Researcher: The target is a phage tail protein from Pseudomonas: MDFIPPTLPQFPHHSTETVVVKLSALSDDLRLQVPDAQDTPANWEVYPILGPDPEQPEWQGVWEPTGVWNEALDDMLSLTGVELSVPRSALENYLNGSVELRYKFADESSLELSSEPLRLTIEA

The starting minibinder is: QRRFKRYFYAKLKRVRDATRATSSARLKRIYRLLVVYYYDLMIAHGIPLSPEQWLRKRELERIYGYQ

Modeller: Every structure and binding outcome here is computed, not measured.

Researcher: Should the binder's R16E variant bind worse than the starting design?

Modeller: Yes, it is predicted to bind far worse. R16, in helix 1, forms a salt bridge with target E45, hydrogen-bonds to the N43 backbone and lies against E108. The variant has no reliable placement, plausibly because glutamate brings negative charge into an acidic patch.

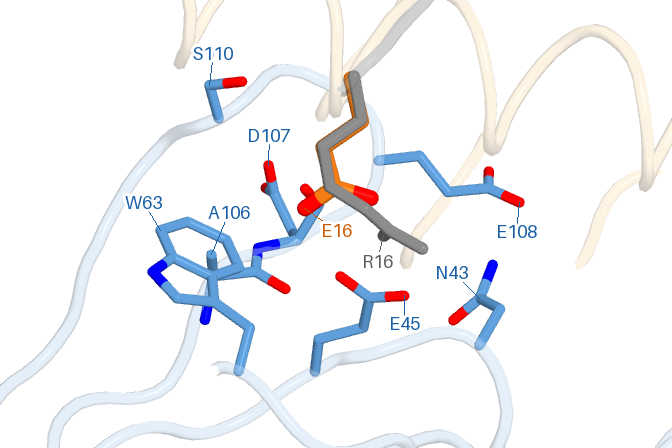
R16E overlaid on the earlier pose near target N43, E45 and E108, with the old side chain gray, the new orange and target residues blue. Here and below, any dashes link polar atoms that lie close in one sampled model; a bond that most other predictions lack is treated as absent in the text.

Researcher: Is R6Y with Y39R a stronger binder than the incumbent, our best design so far?

Modeller: No, weaker in the prediction. R6, in helix 1, rests on target W69 and pairs with E71, while Y39, in helix 2, hydrogen-bonds to target E108. The variant's position is uncertain, and neither substitution can be blamed individually.

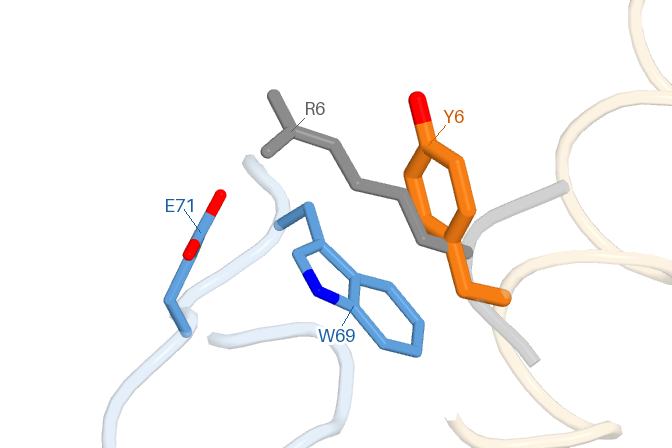
R6Y with target W69 and E71.

Researcher: Verdict on R20W?

Modeller: Detrimental, as modelled. R20, in helix 1, bridges to target E45 and leans on W63. Tryptophan may be too bulky here, but without a dependable pose that remains a guess.

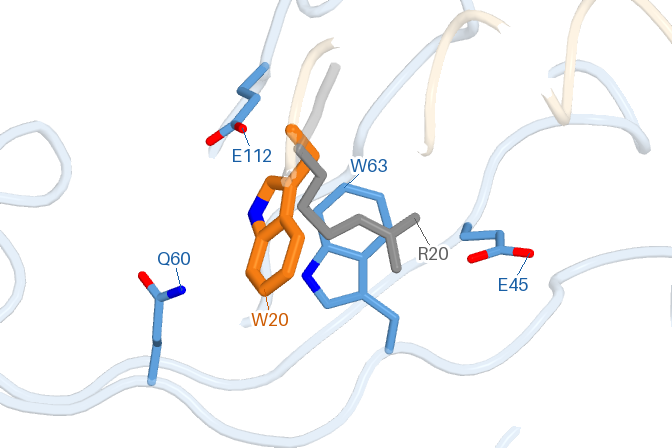
R20W with target E45 and W63.

Researcher: Is R20H with R32E bad news for binding?

Modeller: Yes, predicted binding suffers badly, and no clear pose emerges. This step replaces both the arginine paired with target E45 and the helix 2 arginine that hydrogen-bonds to the target's S109 backbone. Either could matter.

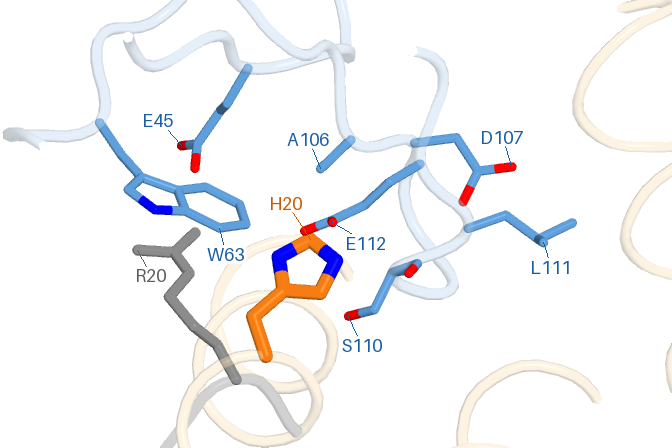
R20H overlaid on the earlier pose near target E45 and W63.

Researcher: Would E52D hurt how the binder sticks?

Modeller: No, it should help, according to the prediction. E52, in helix 3, touches target P41 and W44 but sits near the like-charged D107. The shorter aspartate keeps that packing, hydrogen-bonds to W44 and no longer crowds D107, probably easing repulsion. This becomes the incumbent.

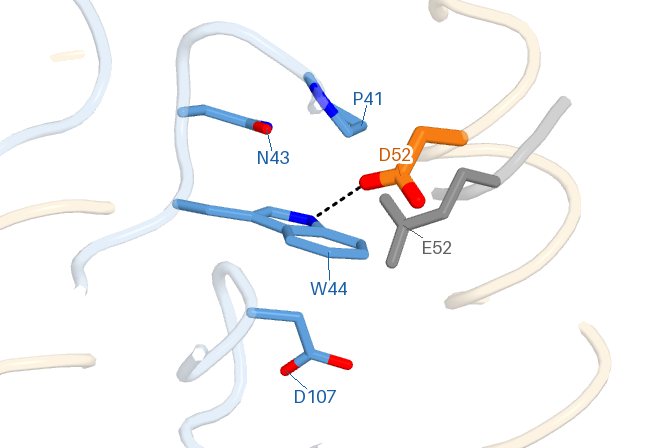
E52D with target P41, W44 and D107.

Researcher: Should K5N with Y9K bind worse than this incumbent?

Modeller: Yes, it is expected to. In helix 1, K5 engages target W69, D75 and the D74 backbone, whereas asparagine only grazes D74. Y9 covers target W69 and M76, and lysine keeps just W69. Binder D52 also loses target W44, so the cause is hard to assign.

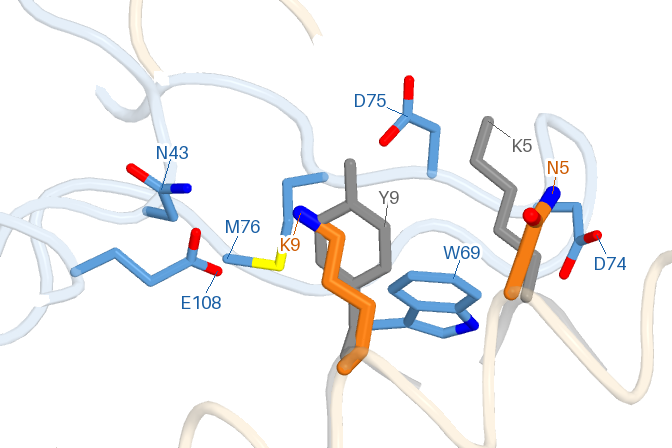
K5N and Y9K with target W69, D74, D75 and M76.

Researcher: Does R20M with Y39H make a stronger binder?

Modeller: No, a weaker one, as computed. Methionine gives up the bridge to target E45 but touches W63, S110 and E112, while histidine preserves the bond to E108. Elsewhere contacts come and go, with binder D52 losing target W44. The shifts don't single out either substitution.

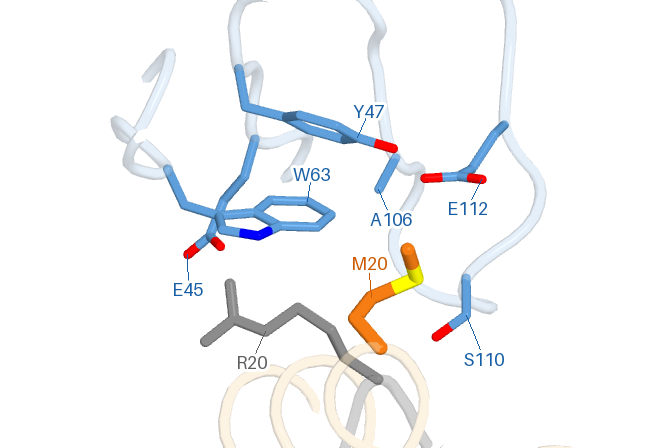
R20M with target E45, W63, S110 and E112.

Researcher: Verdict on R16Y?

Modeller: Predicted to be detrimental. Tyrosine hydrogen-bonds to target E45 and touches W63, A106 and S110, but arginine's salt bridge and bonds to the N43 and S110 backbone disappear. Together with R16E, this suggests the site favors a positive side chain able to donate several hydrogen bonds.

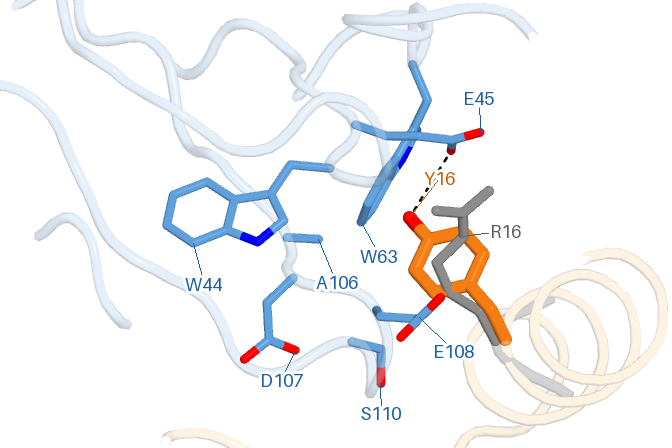
R16Y with target E45, W63, A106 and S110.

Researcher: Is R20K bad news?

Modeller: No, the prediction is neutral. Lysine stays against target W63 without bridging to E45, so that bridge appears dispensable at this position. The incumbent keeps its arginine.

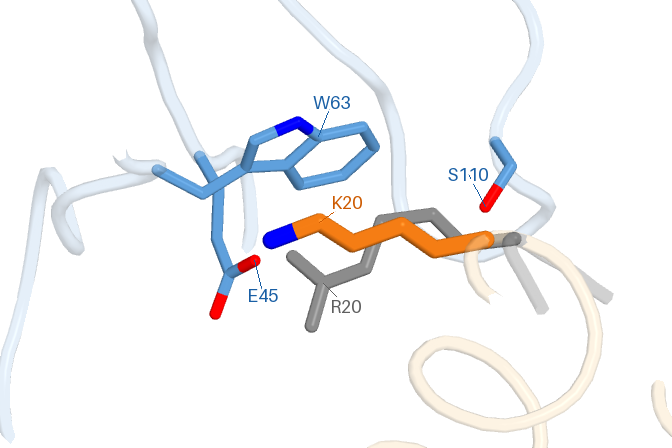
R20K with target E45 and W63.

Researcher: Would K5G with R56K hurt?

Modeller: No, likely no real effect on predicted binding. Glycine only brushes target W69 and D74, giving up the D75 bridge. In helix 3, K56 retains arginine's bridge to target D107 and adds contact with S109. Either the changes offset each other or both are tolerated, and neither is kept.

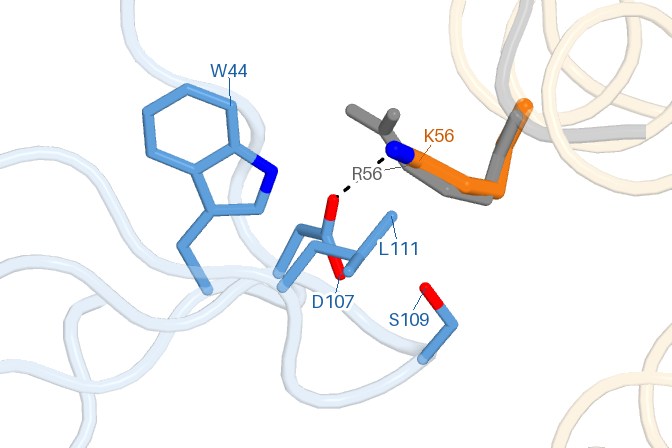
R56K with target D107 and S109.

Researcher: Should R20H alone bind worse than the incumbent?

Modeller: No, it is modelled as about the same, so R20 stays. Histidine loses the bridge to target E45 but both touches and hydrogen-bonds to W63. That points toward R32E in the earlier paired step, although that design lacked E52D.

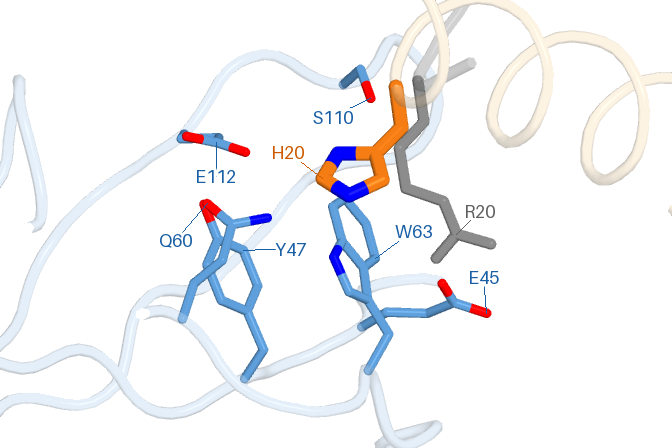
R20H with target E45 and W63.

Researcher: Is K5I a stronger binder?

Modeller: No, it is predicted to be weaker. Isoleucine can form neither the bridge to target D75 nor the bond to the D74 backbone, and hardly reaches W69. Yet glycine lost these too, alongside R56K, with no net cost, so lost contacts may not be the whole explanation.

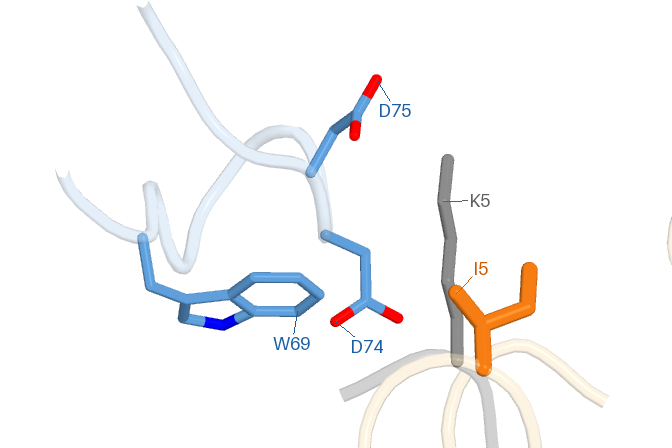
K5I with target W69, D74 and D75.

Researcher: Verdict on R3S with R6Q?

Modeller: Beneficial in the prediction. R3, in the opening loop, has no lasting target contact, whereas serine hydrogen-bonds to target D74. Q6 stays against target W69 and swaps the E71 salt bridge for a hydrogen bond. Neutral polar groups seem to suit this patch, though the credit can't be divided. Both join the incumbent.

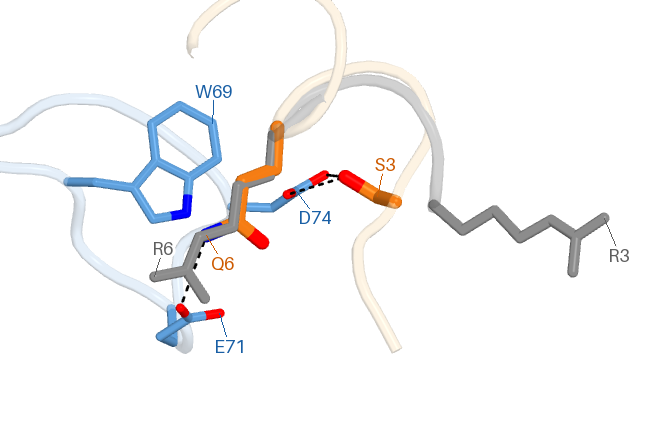
R3S and R6Q with target W69, E71 and D74.

Researcher: Is R56I bad news?

Modeller: No, good news: predicted binding rises. Isoleucine gives up the bridge to target D107 but nestles against D107 and E108, and binder Y39 gains packing with E108 too. Compact nonpolar contact may be worth more here than a flexible charge pair. This step is carried forward.

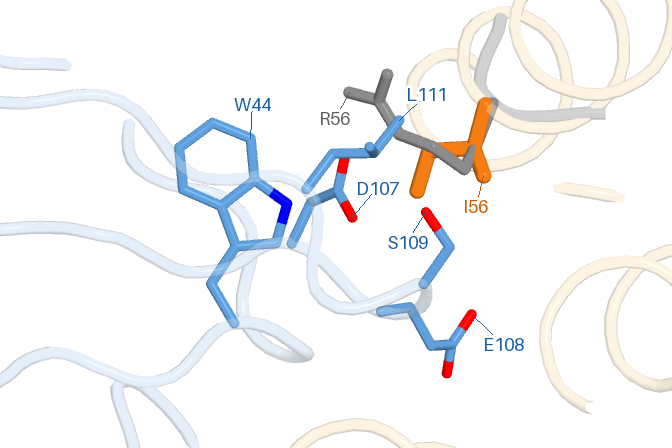
R56I with target D107 and E108.

Researcher: Would R16E with Q53K hurt?

Modeller: Yes, it's predicted to hurt greatly, leaving no trustworthy pose. It removes R16's network around target E45 and replaces Q53, which hydrogen-bonds from helix 3 to target E108. R16E alone was similarly damaging earlier, so it is the likely cause, and Q53K offers no evident rescue.

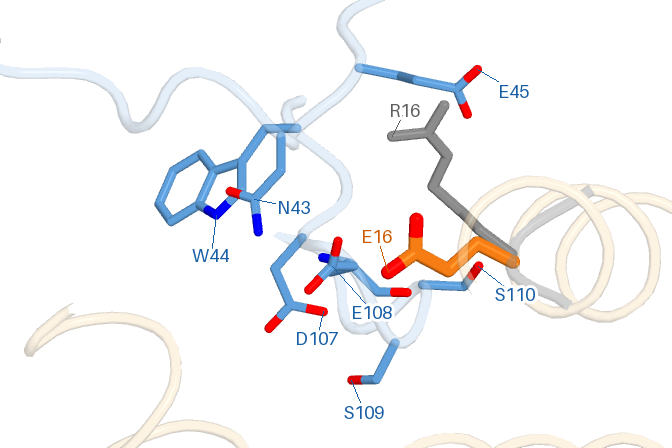
R16E overlaid on the earlier pose near target N43, E45 and E108.

Researcher: Should Q6K with I63E bind worse than the incumbent?

Modeller: Yes, worse by the prediction. K6 keeps target W69 and restores a bridge to E71. However, binder I63, in helix 3, rests on target L111, and glutamate finds no stable partner. Binder V35 and D52 also lose packing. The missing hydrophobic contact is a plausible cause, but this step doesn't isolate it.

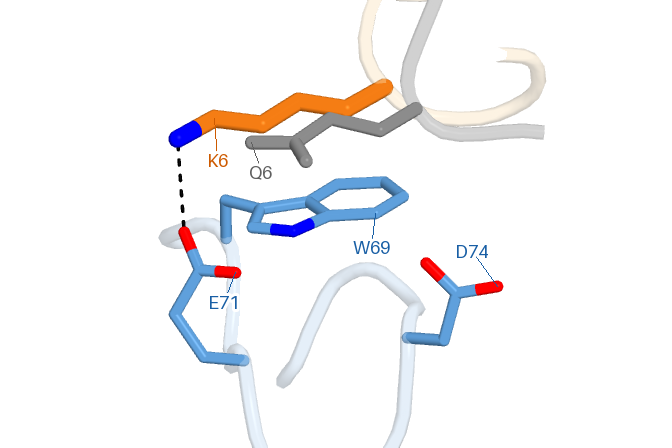
Q6K with target W69 and E71.

Researcher: Which design comes out best?

Modeller: The one carrying R3S, R6Q, E52D and R56I, predicted to bind far better than the start, with a confidently modelled interface: QRSFKQYFYAKLKRVRDATRATSSARLKRIYRLLVVYYYDLMIAHGIPLSPDQWLIKRELERIYGYQ

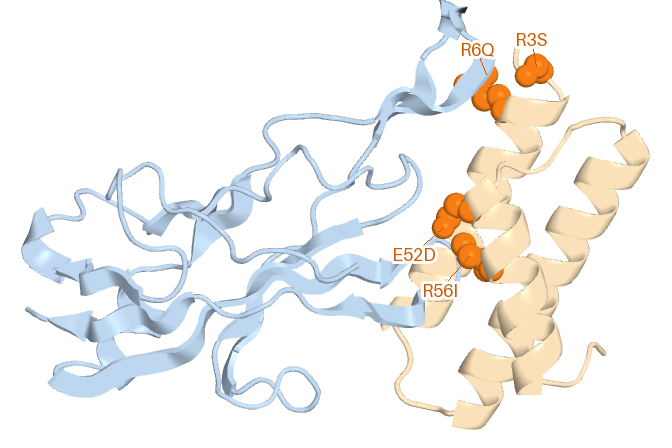
The final complex, with the target pale blue, the binder pale orange and side chains differing from the start as orange spheres.

Researcher: What does this target want from a binder?

Modeller: The predictions favor arginine at binder position 16, reaching target E45 and the N43 backbone. They also favor a short acid at 52, beside target W44 and clear of D107, and isoleucine at 56, against D107 and E108. Around target W69, they favor K5 and the pairing of neutral, polar S3 and Q6. Position 20 accepts arginine, lysine or histidine against target W63.

The best model also retains the binder's aromatic Y9 and Y39, hydrogen-bonding R32 and Q53, and nonpolar I63, though these were changed only in pairs. The predictions argue against glutamate or tyrosine at 16, tryptophan at 20, isoleucine at 5 and probably an acid at 32. Although this target surface is acidic, positive charge appears useful only at particular sites, and elsewhere a hydrogen bond or close packing can serve as well or better.